# Minibinder variants against a DUF3861 protein

The target was a DUF3861 domain-containing protein from Bacteroidota.

Target sequence: MATTVKKGNHYKLSLEQLSVLKEEKRDDNTLELEFSNHDELFEIVEKVKSKKLFNSEEESTEFALGLKLFTEVMLRNKKHPLFEDLRPHIVDFMKKLKSS

Starting binder sequence: SREIRRAFKRVFQMAAISALWATDPENLAALIRQWVEEEVGDLGLSRELRRLAERSLRRIERGRTVDEVARLAERWERRTFRILNRED

In silico complex, binder last:
Amino acid sequence: MATTVKKGNHYKLSLEQLSVLKEEKRDDNTLELEFSNHDELFEIVEKVKSKKLFNSEEESTEFALGLKLFTEVMLRNKKHPLFEDLRPHIVDFMKKLKSS
Amino acid sequence: SREIRRAFKRVFQMAAISALWATDPENLAALIRQWVEEEVGDLGLSRELRRLAERSLRRIERGRTVDEVARLAERWERRTFRILNRED
């Protein structure tokens, strides 16, 4: 049996729309997503916030969470043509981020 | 061949990205082995490439830190492309 990767941390992300620009009636105003990750996301968010790259902790949180979720989708879809030319640039970007 | 080169590029790029997030060297080593099996396992590697991969994976699996695993993967990458460049 191959070495198993440990089961990850489990998260639920809820996004609620608080206001809208366009005054069209909607029946739904929330988006919910469950996902797992082998890394501890709250630790990652705190590490990025500690770098003080942006004007607010909220901006750092948005950045860290967005980047982490994006790269996890990329890792799960390694052969998808969207990512082939982009992946090495993401590697370079994240190395710069870590050394900041 | 182009197929083998692209498969190894994917493996090493995924390893580099995962190493930047990782906190557990055993998990990182296991992911690298899994990706090698998925991306390269059915390809007809030369004897030299196959032997290098086997040795490199064993070294990576003995790595005691994420940084050590990452450095071993980077060394493996350089040697792999040196061989591939000679075989082209």
């Amino acid at each position: 049996m191959a070495t198993t990767v440990k089961k990850g941390n489990h998260y639920k992300l809820s996004l609620e729309q608080l206001s809208v620009l366009k005054e069209e009636k909607r029946d739904d105003n929330t988006l919910e997503l469950e996902f797992s990750n082998h890394d501890e996301l709250f630790e990652i968010v705190e590490k990025v916030k500690s770098k003080k790259l942006f004007n607010s902790e909220e901006e750092s949180t948005e950045f860290a969470l967005g980047l982490k979720l994006f790269t996890e989708v990329m890792l799960r879809n390694k052969k998808h043509p969207l990512f082939e030319d982009l992946r090495p640039h993401i590697v370079d970007f994240m190395k710069k981020l870590k050394s900041s | 061949s182009r197929e083998i080169r692209r498969a190894f590029k994917r493996v090493f790029q995924m390893a580099a990205i995962s190493a930047l997030w990782a906190t557990d060297p055993e998990n990182l080593a296991a992911l690298i082995r899994q990706w090698v099996e998925e991306e390269v396992g059915d390809l007809g590697l030369s004897r030299e490439l196959r032997r290098l991969a086997e040795r490199s994976l064993r070294r990576i699996e003995r790595g005691r830190t994420v940084d050590e695993v990452a450095r071993l993967a980077e060394r493996w990458e350089r040697r792999t492309f040196r061989i591939l460049n000679r075989e082209d």

All structures and binding outcomes described here came from computation, and none was measured in an experiment.

Candidate 1. M14D+W21Y was predicted to bind worse than the starting design, which remained the parent. In the parent's first helix, M14 lay against target L75 and K78, while W21 contacted target I44, L67, K68 and M94 and hydrogen-bonded to target T71. The candidate could not be placed reliably on the target. A charge beside target L75 may have been costly, but the two replacements were not separated.

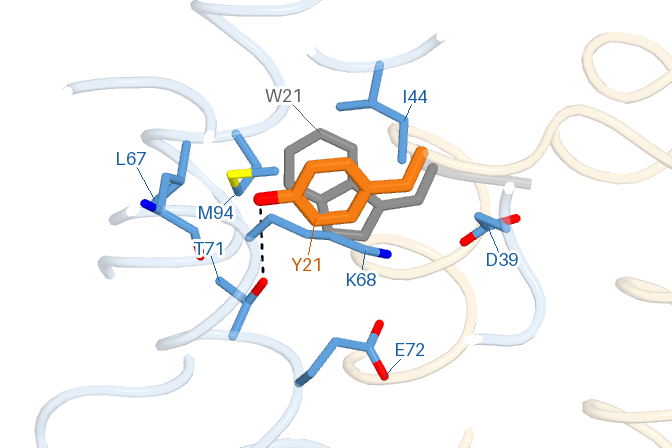
W21Y, with the old side chain in gray, the new one in orange, and target residues including I44, L67, K68, T71 and M94 in blue. Dashes in these pictures mark polar contacts in a single prediction; the text goes by what most predictions agree on, which may be fewer bonds.

Candidate 2. The calculation disfavored Q13L+N27S. Binder Q13, in helix 1, had hydrogen-bonded to target R87 and touched target P88, whereas binder N27, in helix 2, had no stable partner. No dependable binding geometry emerged. Leucine cannot make glutamine's side-chain hydrogen bond, so Q13L was the likelier cause, though it was not tested alone.

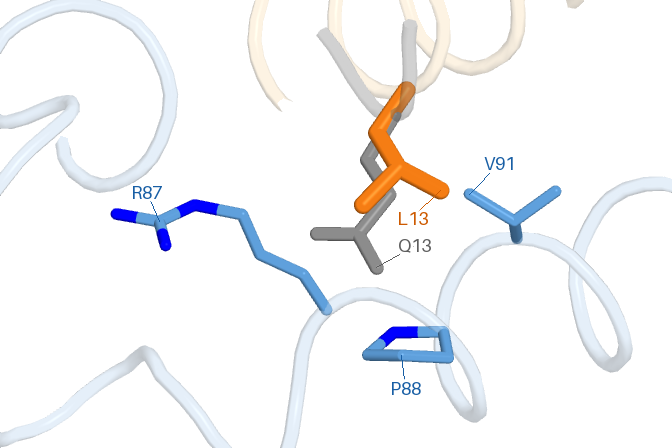
Q13L beside target R87, P88 and V91.

Candidate 3. M14L+A16S was predicted to be neutral and was not kept. Binder L14 preserved methionine's contacts with target L75 and K78, and S16, also in helix 1, still met target V91. Elsewhere, binder N27 came against target H38. Another nonpolar side chain of similar size apparently served at position 14.

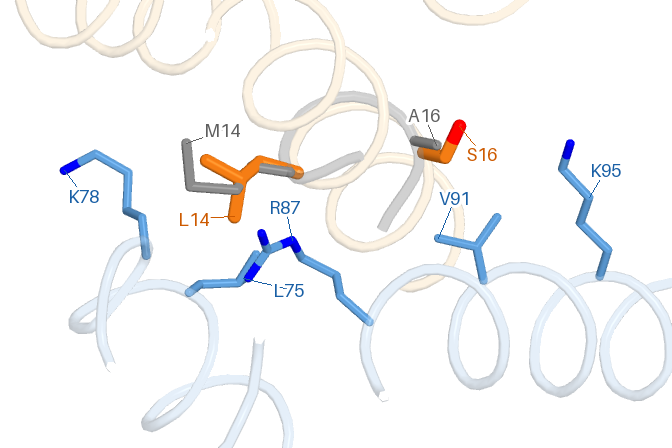
M14L+A16S with target L75, K78, R87, V91 and K95.

Candidate 4. A30S left predicted binding about the same, and the parent was retained. Neither alanine nor serine at this helix 2 position engaged the target consistently, which probably explained why adding a hydroxyl mattered little.

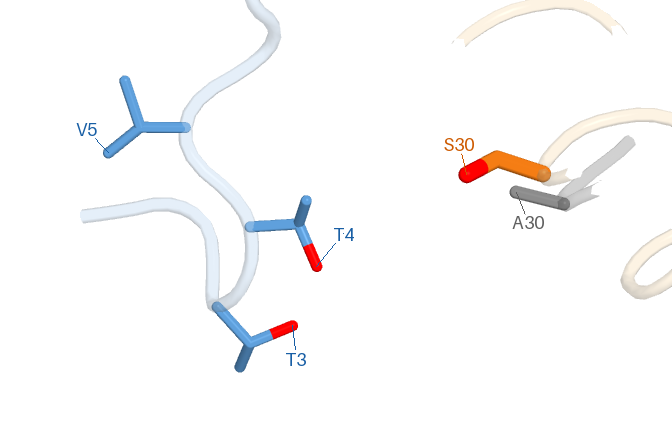
A30S shown with target T3, T4 and V5.

Candidate 5. M14R was predicted to be strongly deleterious. Methionine had rested against target L75 and K78, and with arginine there was no reliable bound arrangement. This single replacement showed that position 14 was sensitive. A positive charge would plausibly suit neither the nonpolar leucine nor the positively charged lysine.

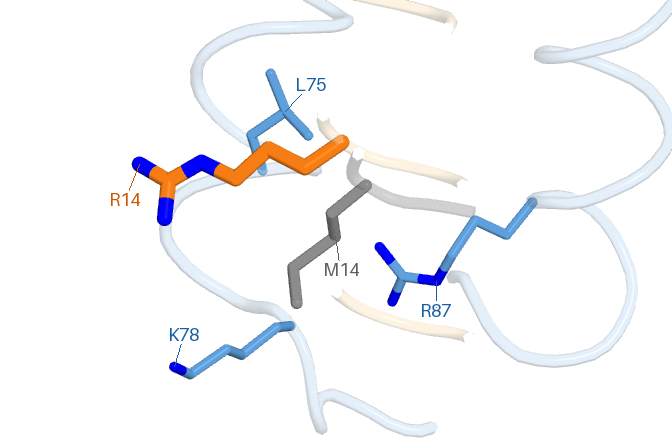
M14R near target L75, K78 and R87.

Candidate 6. L20K+A22S was neither favored nor disfavored by the calculation and was set aside. In helix 1, K20 kept leucine's contacts with target M94, K95 and K98, perhaps through its aliphatic stem, despite the like charge of K98. Binder loop residue 22 only grazed target D39, before and after. Binder I17 exchanged contacts with target R87 and M94 for target I90, and binder E38 settled against target K78.

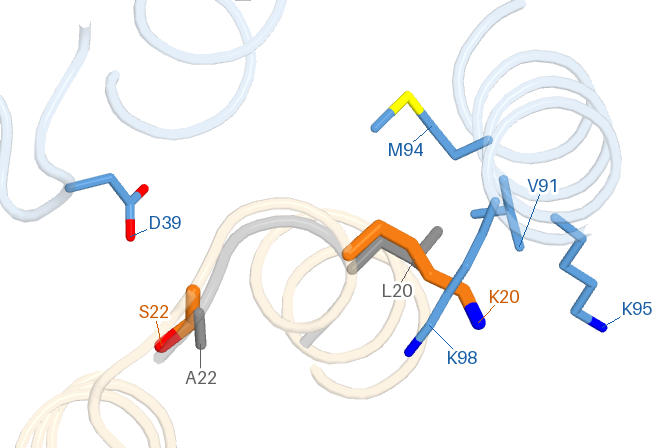
L20K+A22S with target D39, M94, K95 and K98.

Candidate 7. For L31G+E74P the prediction was neutral, so the parent stayed. Binder position 31, in helix 2, had no persistent target contact in either form. In helix 4, proline removed a marginal contact with target K95, while elsewhere binder W35 reached target L75. Glycine and proline often destabilize helices, but no net penalty appeared here.

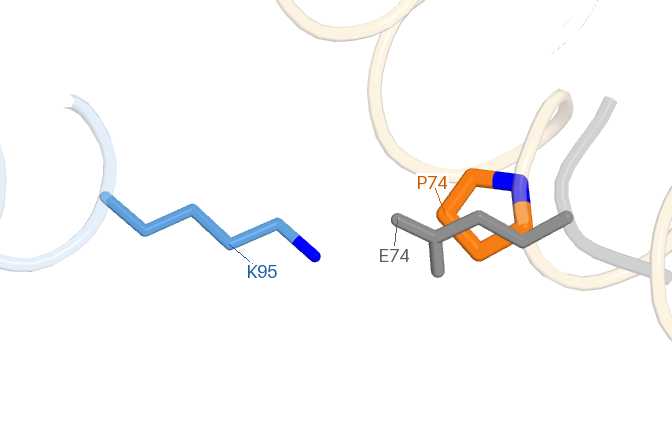
E74P and target K95.

Candidate 8. W21F was predicted to bind about as well as the parent and was not adopted. Phenylalanine retained the contacts with target I44, L67, K68 and M94 but lost the hydrogen bond to target T71, and binder L31 picked up target H38. This suggested that nonpolar contact mattered more at position 21 than the indole hydrogen bond.

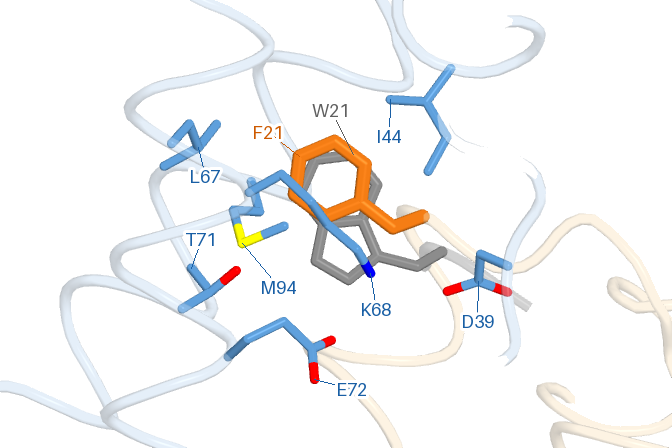
W21F among target I44, L67, K68, T71 and M94.

Candidate 9. R6H came out neutral in the calculation, leaving the parent unchanged. This helix 1 arginine had only brushed target E84, and histidine found no lasting partner, so there was apparently little to lose.

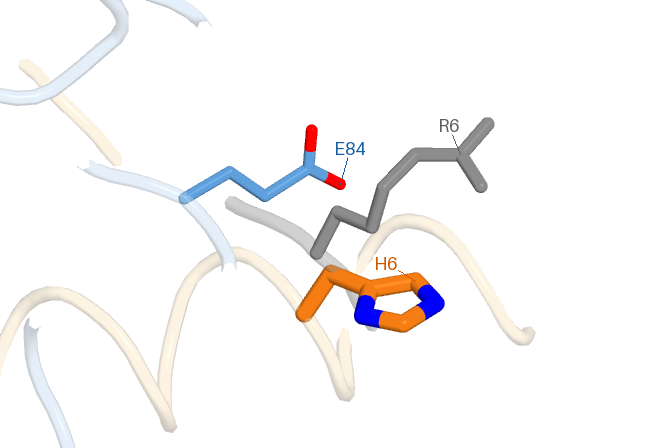
R6H and target E84.

Candidate 10. Q13E+I17F was predicted to be deleterious. Binder I17, in helix 1, had nestled among target T71, L75, R87, V91 and M94, and binder Q13 had hydrogen-bonded to R87. The new complex was too uncertain for contacts to be assigned. Phenylalanine may have been too bulky for the site, although the charge added at position 13 could also have contributed.

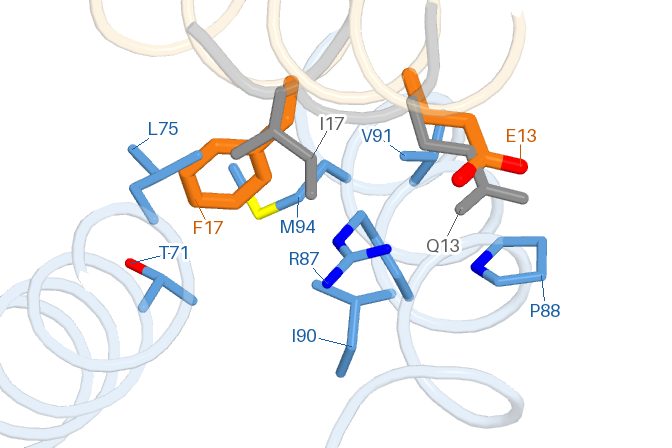
Q13E+I17F with target T71, L75, R87, V91 and M94.

Candidate 11. R10I+A16E made no appreciable difference to predicted binding and was not carried forward. In helix 1, I10 removed a positive charge near target K79 and touched target K78 instead. Binder E16 kept the contact with target V91 and added a salt bridge to target K95. Binder L31 gained target H38, while binder I17 lost target R87. Better charge matching brought no net gain, possibly because water screens such interactions.

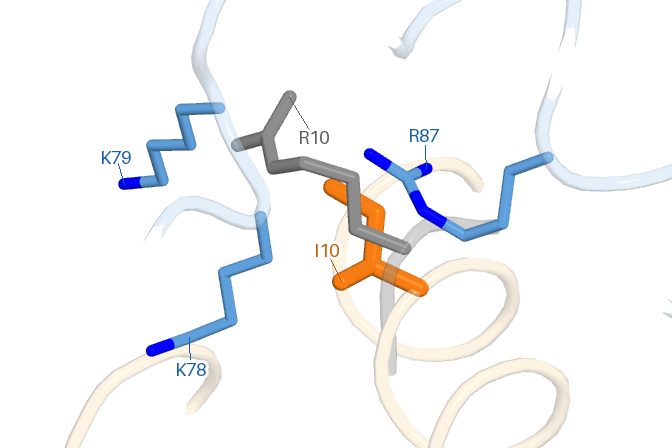
R10I near target K78, K79 and R87.

Candidate 12. M14D+A30Y was disfavored by the calculation, and its placement on the target was unresolved. Binder A30 had made no regular target contact, so losing methionine against target L75 and K78 was the more plausible cause. That reading agreed with candidates 1 and 5, which also put a charge at position 14, and with the tolerated leucine in candidate 3.

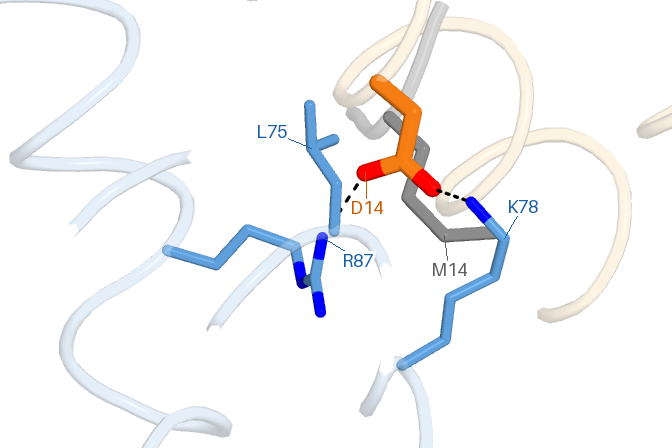
M14D beside target L75, K78 and R87.

Candidate 13. D24Q+E39D was predicted to be beneficial and became the parent. Binder D39, in helix 2, kept glutamate's contact and salt bridge with target K78 using a shorter side chain. Binder loop position 24 had no steady partner before or after. Binder I17 added target I90, and binder R10 came against target R87 despite their like charges. These contacts did not clearly explain the gain or assign it to either replacement.

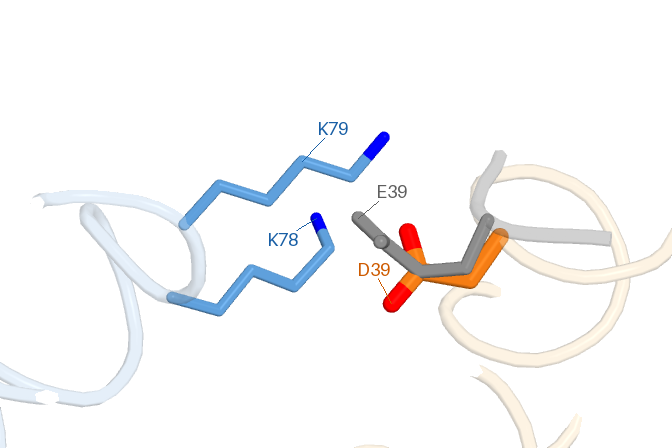
Binder E39D with target K78 and K79.

Candidate 14. The calculation favored L20V, which was carried into the parent. Valine contacted target M94 and K98, just as leucine had in the preceding parent. The smaller side chain may have let helix 1 seat more comfortably, but the unchanged partners left the reason open, particularly as the longer lysine had been tolerated in candidate 6.

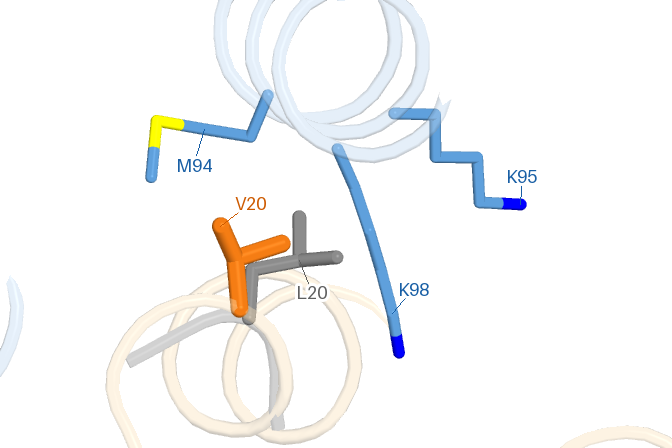
L20V beside target M94, K95 and K98.

Candidate 15. L31F+D67G was predicted to be neutral, and neither replacement was kept. Binder F31 turned a glancing contact with target H38 into a fuller one, while G67, in helix 4, gave up a salt bridge to target K98. The effects may have cancelled, or both may have been small.

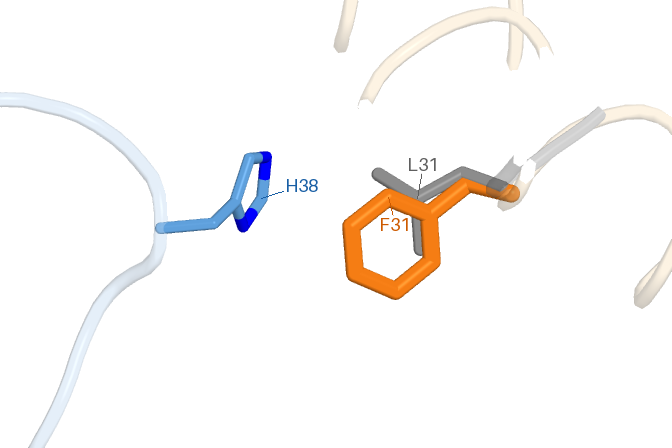
L31F and target H38.

Candidate 16. W21L+Q24D was predicted to bind better and became the parent, restoring the starting residue at position 24. Binder L21 kept the contacts with target I44, L67, K68 and M94, and a backbone hydrogen bond with K68 replaced tryptophan's bond to target T71. Binder D24 lightly touched target H38 and D39. Its loop neighbor T23 now met target I44 and hydrogen-bonded to the backbone of target E40. Salt bridges from binder R6 to target E84 and from binder D67 to target K98 were lost. The smaller leucine may have let the loop approach the target, though neither replacement was isolated.

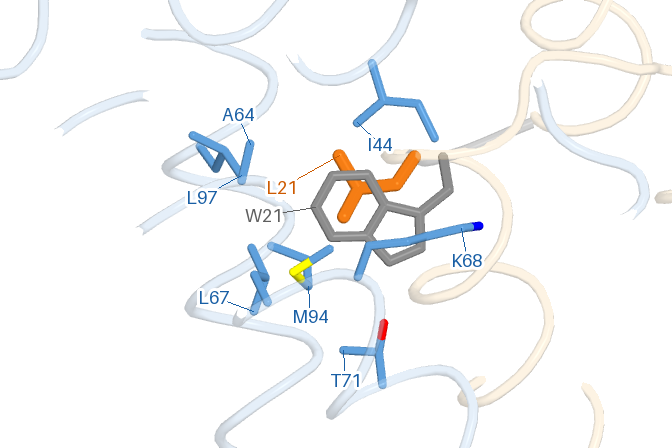
W21L among target I44, L67, K68, T71 and M94.

Candidate 17. I17V+D39G was strongly disfavored by the calculation. Binder V17 still met target T71, M74, I90, V91 and M94 but no longer reached L75, and binder G39 lost the contact and salt bridge with target K78. Binder Q13 also lost its hydrogen bond to target R87, and binder L21 disengaged from target K68. New polar links from binder R10, A22 and N27 to target E84, K47 and H38, respectively, did not compensate. An underfilled nonpolar site, the missing salt bridge or both could have been responsible.

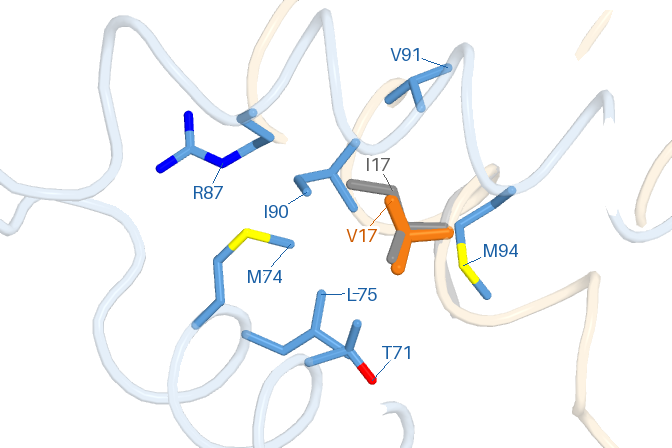
I17V with target T71, M74, L75, I90, V91 and M94.

Candidate 18. I17E+D24N was predicted to bind far worse, and the parent stood. No trustworthy bound structure was obtained. Binder I17 had been surrounded by target T71, M74, L75, I90, V91 and M94, whereas binder D24 had only skimmed target H38 and D39. The cost of burying a carboxylate in that largely nonpolar site was the likelier explanation.

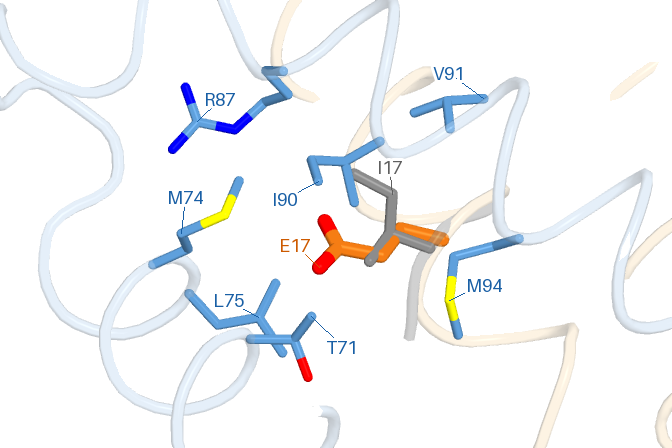
I17E amid target T71, M74, L75, I90, V91 and M94.

The best design overall was candidate 16, which carried L20V+W21L+E39D relative to the start. It was predicted to bind far better than the starting design, and its interface was modelled with confidence.

Final binder sequence: SREIRRAFKRVFQMAAISAVLATDPENLAALIRQWVEEDVGDLGLSRELRRLAERSLRRIERGRTVDEVARLAERWERRTFRILNRED

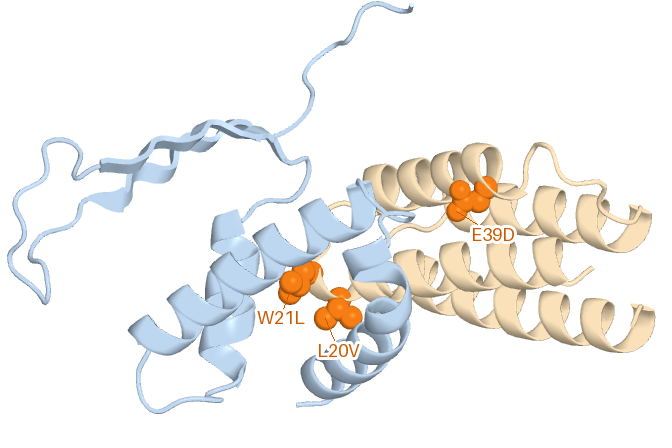
The final complex, with the target in pale blue, the binder in pale orange and the side chains of L20V+W21L+E39D as orange spheres.

Taken together, the predictions favored a binder with a nonpolar face on helix 1, formed by positions 14, 17, 20 and 21. Methionine or leucine suited position 14, against target L75 and K78. Isoleucine suited position 17, among target M74, L75, I90, V91 and M94. Valine was preferred to leucine at position 20, beside target M94 and K98. Position 21, facing target I44, L67, K68 and M94, accepted tryptophan or phenylalanine but held leucine in the best design.

Around that face, the favored designs kept binder Q13 hydrogen-bonded to target R87 and acidic residues at binder positions 38 and 39 paired with target K78. The best also brought binder T23 against the target loop at D39 and E40. The predictions argued against charge at position 14. They also disfavored candidates with a charged, larger or smaller residue at 17, a replaced Q13 or no acid at 39, although that evidence came only from paired replacements. Candidates that added contacts with target H38 or a salt bridge to target K95 gained no predicted advantage.